A methionine sits amid the binding site of this target, an EthD domain-containing protein, between a glycine-rich helix and a loop that runs into a strand. The binder was a nanobody (VHH) that met this surface with its CDR loops and part of its framework. All structures and outcomes here are a model's predictions, plausible but untested by experiment.

Target sequence: MAGAQVIVAYPRNKDSTFNKEYYLSTHMPLVAKYWKKHGLKSYAVTELQADAPYSYSVVMEFESYEGWGAAGGDANTKEVMEDIKNFSNEHPVLLHGNVIGRETV

Starting nanobody: QWQLVESGGGLVQAGGSLRLSCTASGFTVRDSIIGWYRQTAGNEREWVAFIFRSGSTSYADSVKGRFTISRDNAKNTVYLQMNSLKPEDTAVYYCATFWSARRLSYSWGQGTPVTVSS

Predicted complex (target, then binder):
């Protein structure tokens, strides 16, 4: 089972703000709490280099693409989406897809 | 002013077919991820299908081969063609979006009931 990745990236603009302590201590634990039952296995948060067009990103690993679909239908997902204003003043971009290769080197 | 309206539900016998429609206003379906979900009484909403901005589709295992999601960008409408219907497909069907190129949003239609009799 190849799994799925969901990537969220927050744009970097002149007036962008991002509260990384809140994101790590509150927001992502909330996401994990609600989406674990839908196959969310792990996430990695990255503080991107200063010249990148995005400031922060998260890569979420799901057991399956169907699990990602089910997470969208969770009644608690509204709370996740509404929480974004508590750490960012940007509208994030969403990338998602099936994993077609995975190796440890 | 962001709205989704489902239609096309009804009563159908097992083995039959039904086509649901989801018409959007206030945003364009081409620029959005649109999903179909269904719900039976006392249960959480179950994901059925997505159509993505590229036109790619994805389906829950329980409906693969029987249901087809499609869209007509000119009519700003997404369809769910349901074939070979089974009594376990009985539910209220909802369309939804929670990602749009214009705005991160969580929006659902009112639902359209589908009953599949044995």
């Amino acid at each position: 089972m190849a799994g799925a990745q969901v990537i969220v990236a927050y744009p970097r603009n002149k007036d962008s703000t991002f509260n990384k302590e809140y994101y790590l201590s509150t927001h992502m634990p909330l996401v994990a709490k609600y989406w674990k039952k839908h196959g969310l296995k792990s996430y990695a948060v990255t503080e991107l280099q200063a010249d990148a067009p995005y400031s922060y990103s998260v890569v979420m690993e799901f057991e399956s693409y169907e699990g990602w679909g089910a997470a969208g239908g969770d009644a608690n997902t509204k709370e996740v989406m509404e929480d974004i204003k508590n750490f960012s003043n940007e509208h994030p971009v969403l990338l998602h897809g099936n994993v077609i290769g995975r190796e440890t080197v | 002013q962001w709205q989704l309206v489902e239609s096309g539900g009804g009563l159908v016998q097992a083995g039959g077919s039904l086509r649901l429609s989801c018409t959007a206003s206030g945003f364009t379906v081409r620029d959005s991820i649109i999903g179909w979900y269904r719900q039976t009484a006392g249960n959480e909403r179950e994901w059925v299908a997505f159509i993505f901005r590229s036109g790619s589709t994805s389906y829950a295992d329980s409906v693969k081969g029987r249901f087809t999601i499609s869209r007509d960008n000119a009519k700003n409408t997404v369809y769910l063609q349901m074939n070979s219907l089974k009594p376990e497909d009985t539910a209220v069907y909802y369309c939804a979006t929670f990602w749009s190129a214009r705005r991160l949003s969580y929006s659902w239609g009112q639902g359209t009931p589908v009953t599949v009799s044995s």

Each variant was made from, and compared with, the best design so far, called the parent sequence.

The first variant, Ile33→Phe in CDR1 with Tyr106→Lys in CDR3, was expected to weaken the complex and was dropped. Ile33 had rested on the target's His96, while Tyr106 had hydrogen-bonded to the backbone of target Asp74 and lain against Thr77 and Lys78. The variant could not be placed reliably, and neither mutation could be singled out.

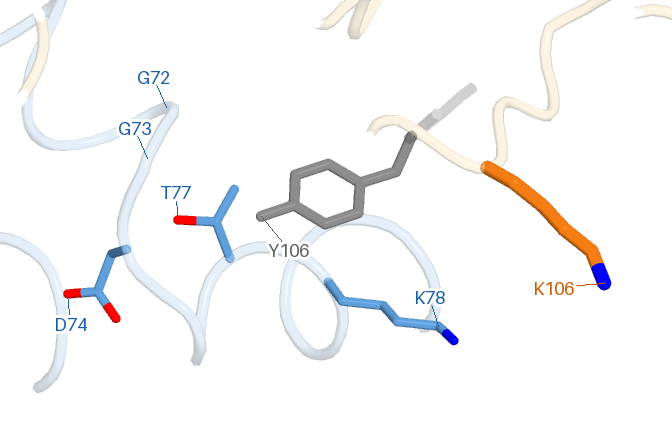
Tyr106→Lys laid onto the earlier pose, with the old side chain gray, the new one orange and target Asp74, Thr77 and Lys78 blue. Here and below, any dashes link polar atoms that lie close in one sampled model; some don't hold up in repeat predictions, and the text doesn't count them.

With Ser58→Ala in CDR2 and Trp99→Tyr in CDR3, predicted binding came out stronger, and both were kept. Alanine touched the target's Tyr65 as serine had, and may have suited that ring by being less polar. Tyr99 retained target Leu94 but gave up Met81. Either mutation could have supplied the gain.

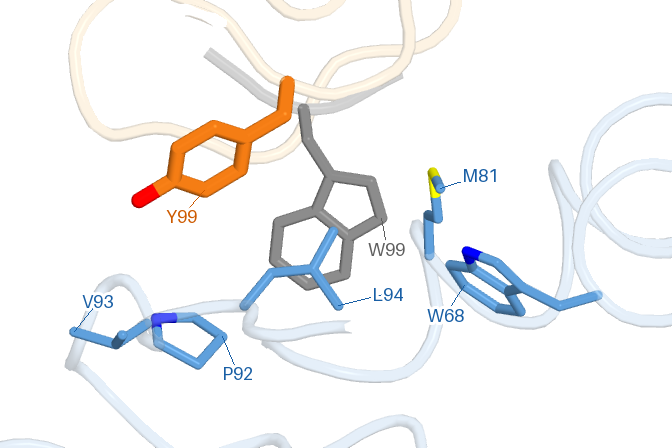
Trp99→Tyr near target Met81, Pro92 and Leu94.

Once Ala101→Lys was in CDR3, computed affinity was about unchanged, and the parent sequence stayed. Neither side chain made lasting contact with the target, which probably explained the tolerance.

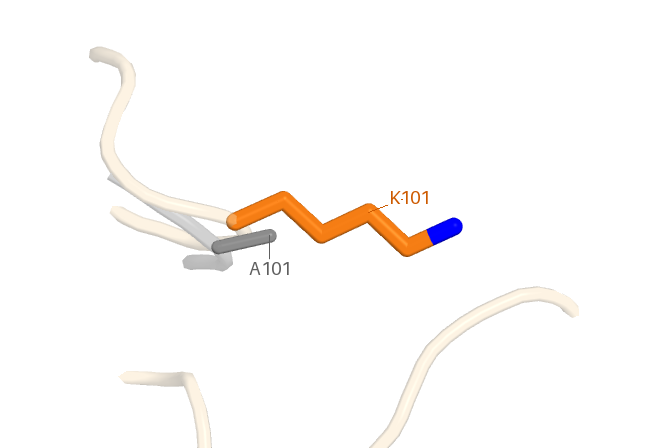
Ala101→Lys, with no target residue near enough to draw.

In the model, Tyr106→Gln appeared to leave the nanobody better at binding, and it was carried forward. Glutamine gave up packing on the target's Thr77 and Met81, but kept Lys78 and the Asp74 backbone bond and added a bond to the Gly72 backbone. The binder's Tyr37 also traded contact with target Gly72 for a bond to Gly73. Glycines leave the main chain accessible, which plausibly suited an amide able to both donate and accept hydrogen bonds.

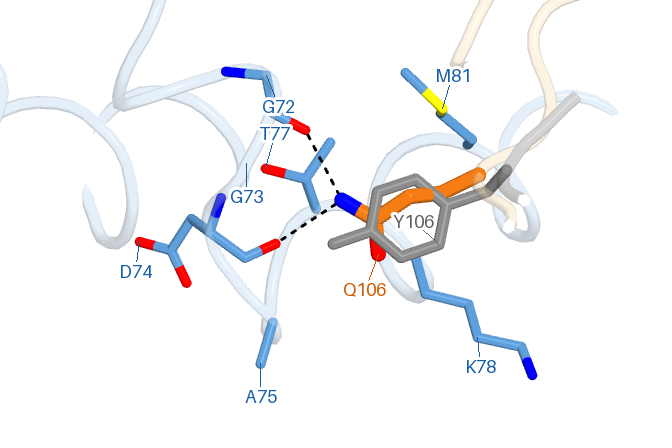
Tyr106→Gln beside target Gly72, Asp74 and Lys78.

The variant combining Ile33→Ser and Tyr99→Phe was predicted to engage the target far less strongly and was discarded. Serine shortened the side chain that had met target His96, and phenylalanine lacked the hydroxyl of Tyr99, a residue then bonded to the target backbone at Pro92 and Leu94. No dependable pose emerged to show which loss mattered.

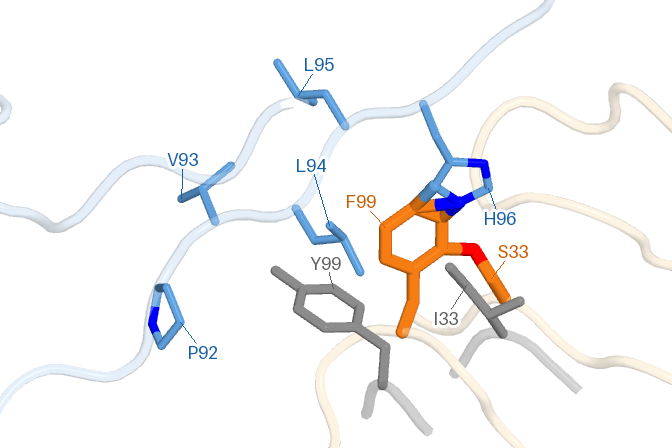
Tyr99→Phe and Ile33→Ser with target Pro92, Leu94 and His96.

Leu104→Gly, in CDR3, was expected to weaken the complex greatly and was rejected. Leucine had covered a hydrophobic patch formed by the target's Met81, Ile84 and Pro92. The variant's placement was uncertain, but removing the side chain probably uncovered that patch and loosened the loop.

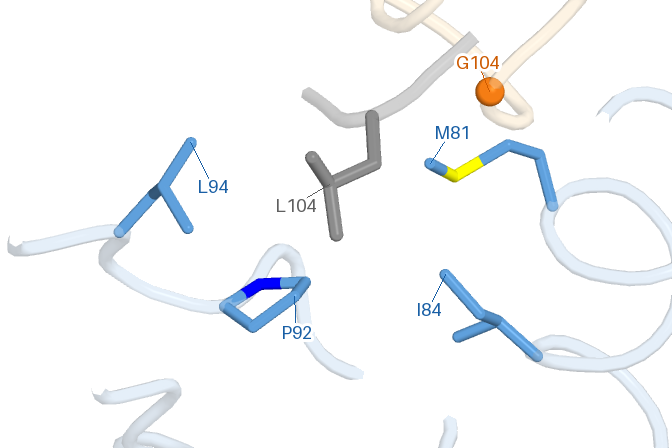
Leu104→Gly at target Met81, Ile84 and Pro92.

With Arg102→Asp in CDR3, modelled binding came out far stronger, giving a new parent sequence. Arginine had only grazed the target's His91 and Pro92, and aspartate only grazed His91, but their neighbours changed. The binder's Tyr99 now packed against target His91, and Ser100 and Ala101 bonded to it through their backbones. Binder Ile33 lost target His96, and binder Phe98 lost target Met81 and Leu94. The shorter, oppositely charged residue may have acted indirectly, by favoring a different loop shape.

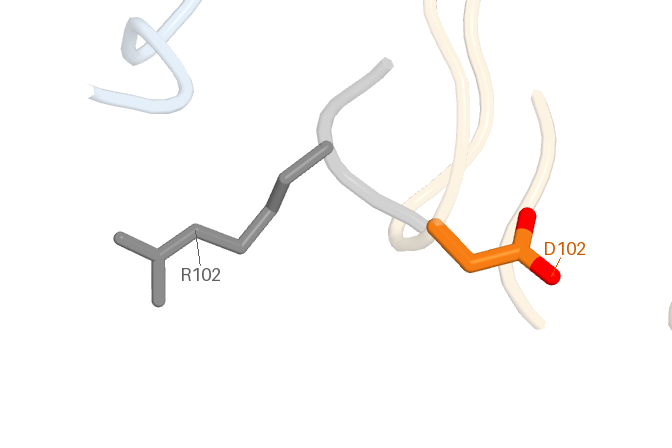
Arg102→Asp, with the old binder laid onto the new pose and no target residue close enough to draw.

Once Phe52→Thr in CDR2 and Ala101→Lys were in the sequence, predicted affinity was higher, and both were retained. Threonine hardly reached the target's His96, where phenylalanine had packed, and the binder's Ile33 regained that contact. Lys101 kept alanine's backbone bond to target His91. The lysine's earlier neutrality hinted that threonine was responsible, but that comparison involved a different parent.

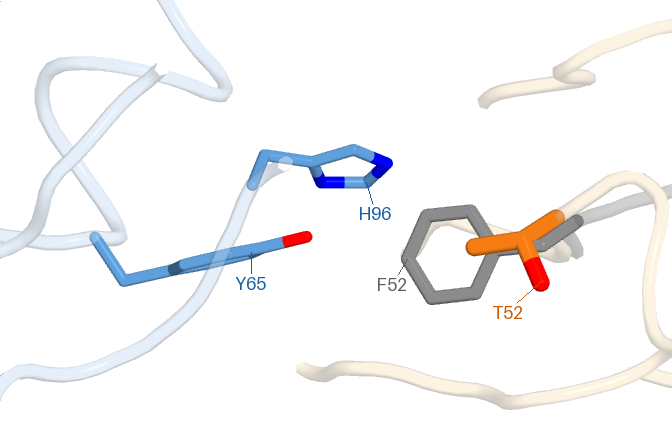
Phe52→Thr near target Tyr65 and His96.

In the model, Tyr99→Trp appeared to leave binding no better or worse, so tyrosine stayed. Tryptophan kept the target's His91 and Leu94 and replaced the bond to the Pro92 backbone with packing against Pro92 and Met81. The broader ring may have repaid the lost hydrogen bond.

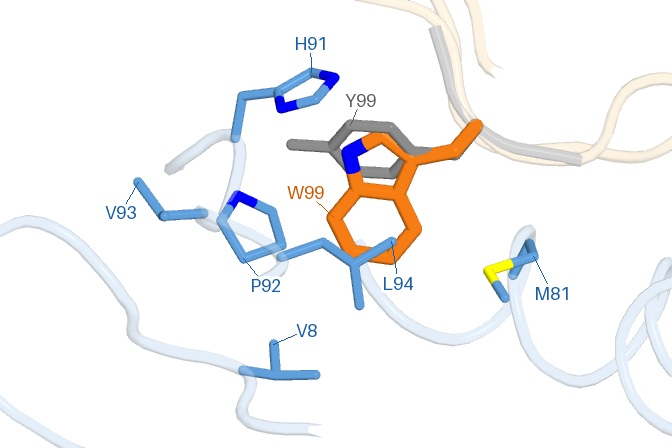
Tyr99→Trp among target Met81, His91, Pro92 and Leu94.

The Leu104→Val variant was computed to engage the target about as strongly as the parent sequence, which was kept. Valine no longer reached the target's His91 or Pro92 but still met Met81 and Ile84, and the binder's Phe98 gained contact with that methionine. A smaller hydrophobic residue apparently sufficed.

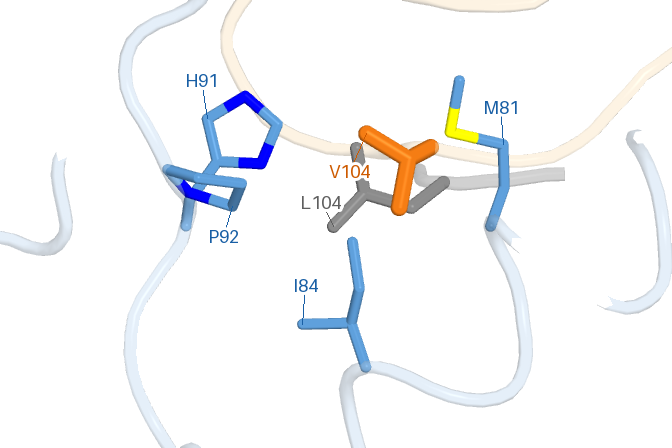
Leu104→Val with target Met81, Ile84, His91 and Pro92.

Phe50→Tyr in CDR2, together with Leu104→Val, was expected to weaken the complex sharply and was set aside. Tyr50 kept the target's Tyr65 and Gly69 but lost Trp68, while Val104 touched only target Met81. The binder's Ser105 also lost its bond to target Lys78. Since valine alone had been tolerated, the added hydroxyl was the likely cause, by itself or in combination with valine.

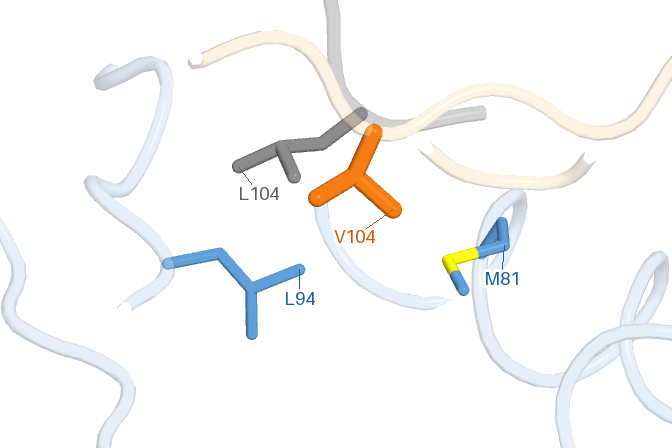
Leu104→Val near target Met81 and Leu94, with the old binder laid onto the new pose.

With Ser100→Arg in CDR3, predicted binding came out far weaker, and serine stayed. Arginine found no stable partner, the backbone bonds from binder positions 100 and 101 to target His91 vanished, and Tyr99 lost its hold on target His91 and Pro92. Although serine had bonded through its backbone, its small size may have been what let the loop fit.

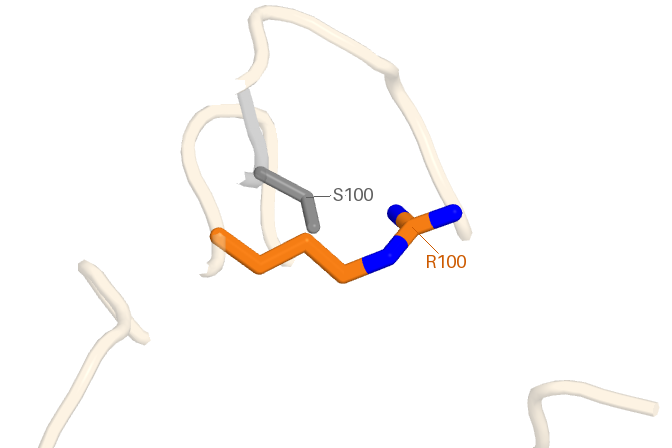
Ser100→Arg, with no target residue within drawing distance.

Once Phe98→His was in CDR3, computed affinity was much lower, and the mutation was dropped. Phenylalanine had lain against the target's Trp68, Gly72 and Thr77, whereas histidine met Trp68 and Met81. Binder residues 99 to 101 also let go of target His91, suggesting that the smaller, more polar ring supported the loop poorly.

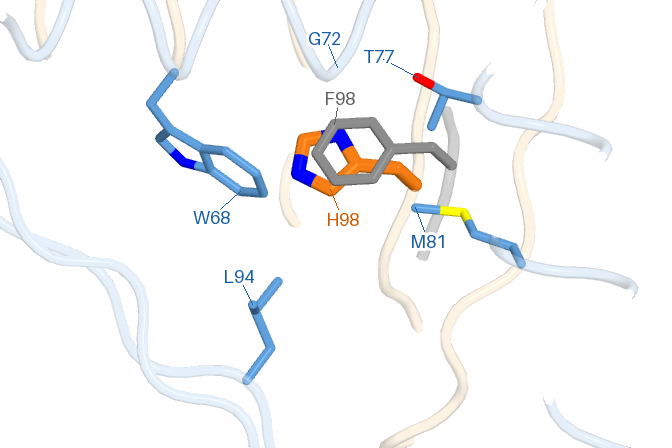
Phe98→His among target Trp68, Gly72, Thr77 and Met81.

In the model, Ile33→Leu with Tyr99→Lys appeared to leave the nanobody far worse at binding, and neither was kept. Leucine merely brushed the target's Leu94 and His96. Lysine preserved the contacts with target Pro92 and Leu94 but not His91, which also lost its bonds to the binder's backbone. Losing the aromatic ring may have mattered, though leucine's share was unknown.

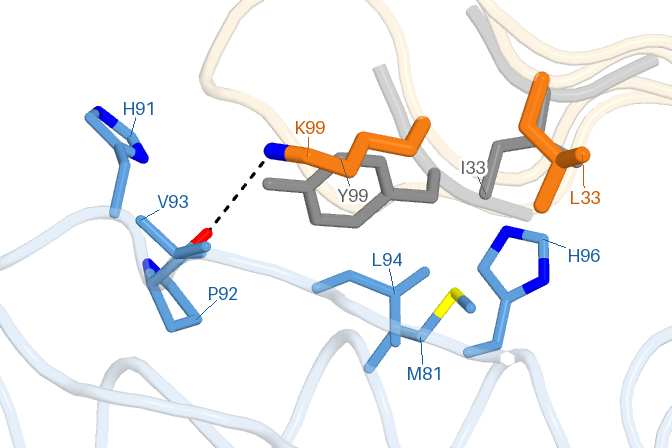
Tyr99→Lys and Ile33→Leu with target His91, Pro92, Leu94 and His96.

The Gln106→Tyr variant was predicted to engage the target much less strongly, so glutamine remained. Tyrosine recovered the target's Thr77 and Met81 but lost the Gly72 backbone bond, and binder Tyr99 and Ser100 came away from target His91. As in the opposite exchange, hydrogen bonding seemed worth more here than added packing.

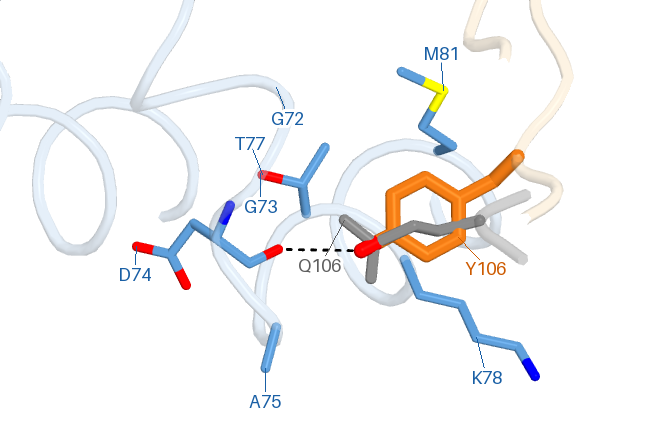
Gln106→Tyr beside target Gly72, Asp74, Thr77 and Met81.

Ala58→Ile with Ser105→His in CDR3 was expected to weaken the complex severely and was rejected. Isoleucine still touched the target's Tyr65. Serine had hydrogen-bonded to target Lys78 and Glu82, whereas histidine only skimmed Met81, and the loop's grip on target His91 loosened. The lost serine bonds offered a plausible explanation, without clearing isoleucine.

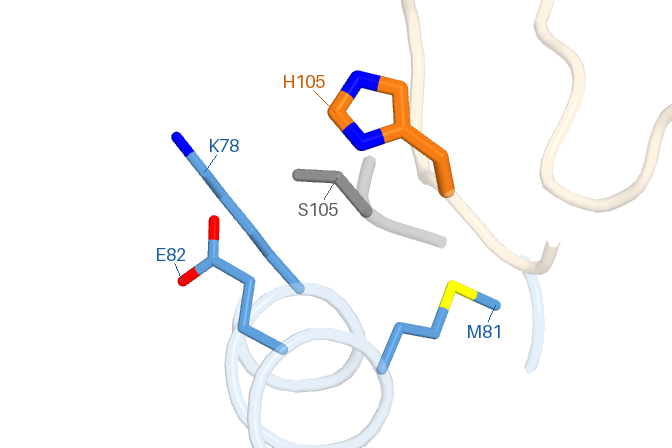
Ser105→His near target Lys78, Met81 and Glu82.

With Tyr99→Asp and Ser105→Leu, modelled binding came out far weaker, leaving the parent sequence in place. Aspartate retained only target Leu94, and leucine had no hydroxyl to offer target Lys78 and Glu82. The backbone bonds to target His91 went too. Both a charge beside a hydrophobic residue and a hydrocarbon beside charged ones could have been costly.

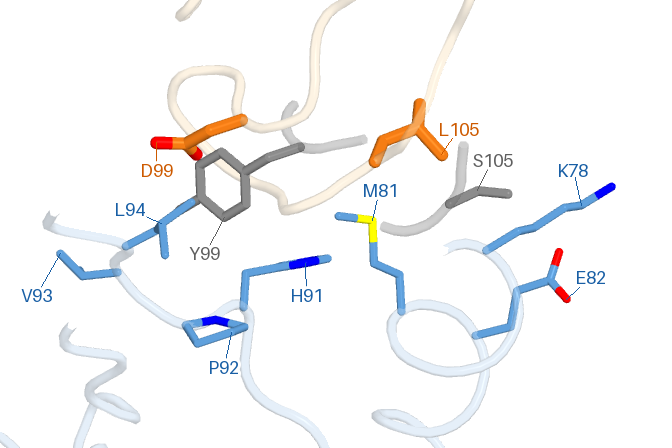
Tyr99→Asp and Ser105→Leu with target Lys78, Glu82, His91 and Leu94.

Once Gln106→Phe was in the sequence, predicted affinity was far lower, and the variant was discarded. The ring lay against the target's Gly73, Thr77 and Lys78 but could not replace glutamine's hydrogen bonds. The disturbance seemed to spread, as binder Leu104 lost target Met81 and binder Ser105 lost its bonds to target Lys78 and Glu82.

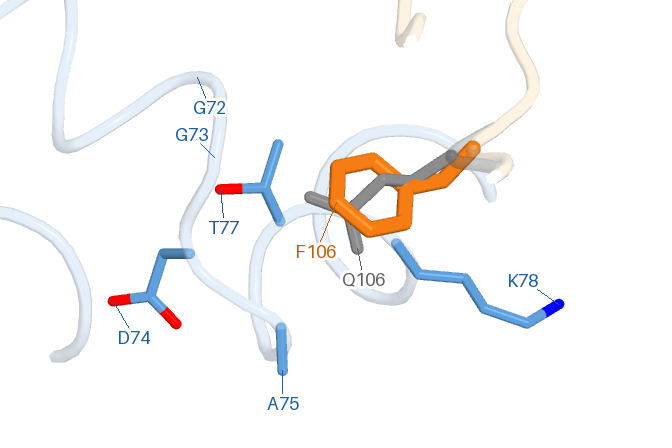
Gln106→Phe beside target Gly73, Thr77 and Lys78.

In the model, Ser105→Tyr with Gln106→Leu appeared to leave the nanobody much worse at binding, and neither was adopted. Tyrosine scarcely reached target Met81, and leucine kept only the packing against target Lys78. Both positions lost their hydrogen bonds, and binder residues 99 to 101 released target His91. Either mutation could have contributed.

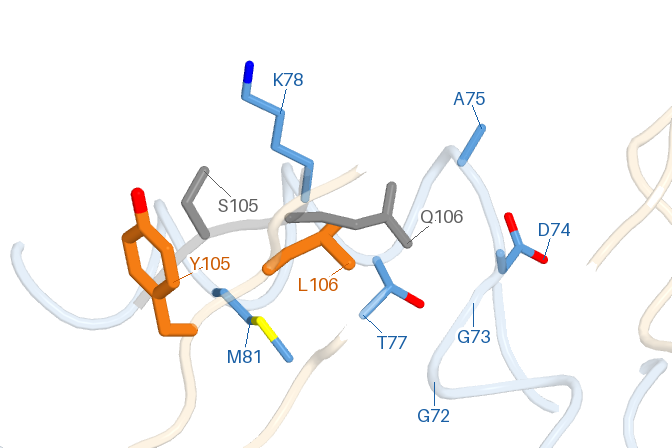
Gln106→Leu and Ser105→Tyr with target Gly72, Asp74, Lys78 and Met81.

The best design overall carried Phe52→Thr, Ser58→Ala, Trp99→Tyr, Ala101→Lys, Arg102→Asp and Tyr106→Gln. It was predicted to bind far better than the starting nanobody, with a confidently modelled interface.

Final sequence: QWQLVESGGGLVQAGGSLRLSCTASGFTVRDSIIGWYRQTAGNEREWVAFITRSGSTAYADSVKGRFTISRDNAKNTVYLQMNSLKPEDTAVYYCATFYSKDRLSQSWGQGTPVTVSS

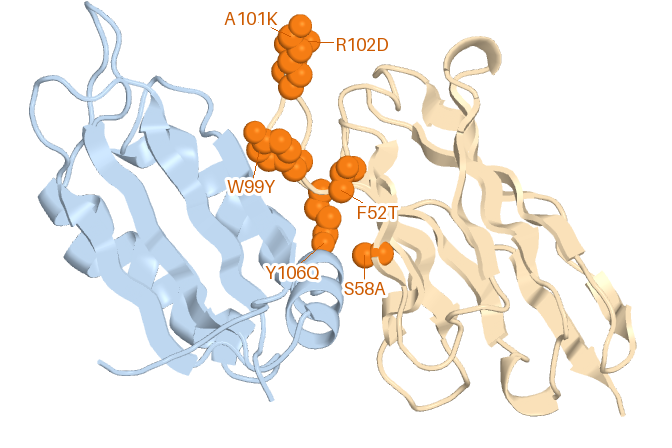
The final complex, with the target pale blue, the binder pale orange and the side chains that differ from the start as orange spheres.

The predictions favored a CDR3 that combined hydrophobic packing with well-placed hydrogen bonds. For packing, that meant phenylalanine at binder position 98 against target Trp68, tyrosine or tryptophan at 99 against target His91 and Leu94, and leucine at 104 over target Met81 and Ile84, with valine tolerated as a lone change. For hydrogen bonds, it meant serine at 105 facing target Lys78 and Glu82, and glutamine at 106 reaching the target backbone at Gly72 and Asp74. Serine at 100 and aspartate at 102 seemed to help present the loop's backbone to target His91.

Outside CDR3, the favored design kept Ile33 on target His96, carried the small residues Thr52 and Ala58, and laid Tyr37, Trp47, Phe50 and Trp108 along the target's glycine-rich helix. The predictions argued against histidine at binder position 98, arginine at 100 or 102, glycine at 104, and tyrosine or phenylalanine at 106. On the less certain evidence of paired mutations, they also disfavored replacing Ile33, adding a hydroxyl at 50, placing a charge at 99 and putting a bulky residue at 105.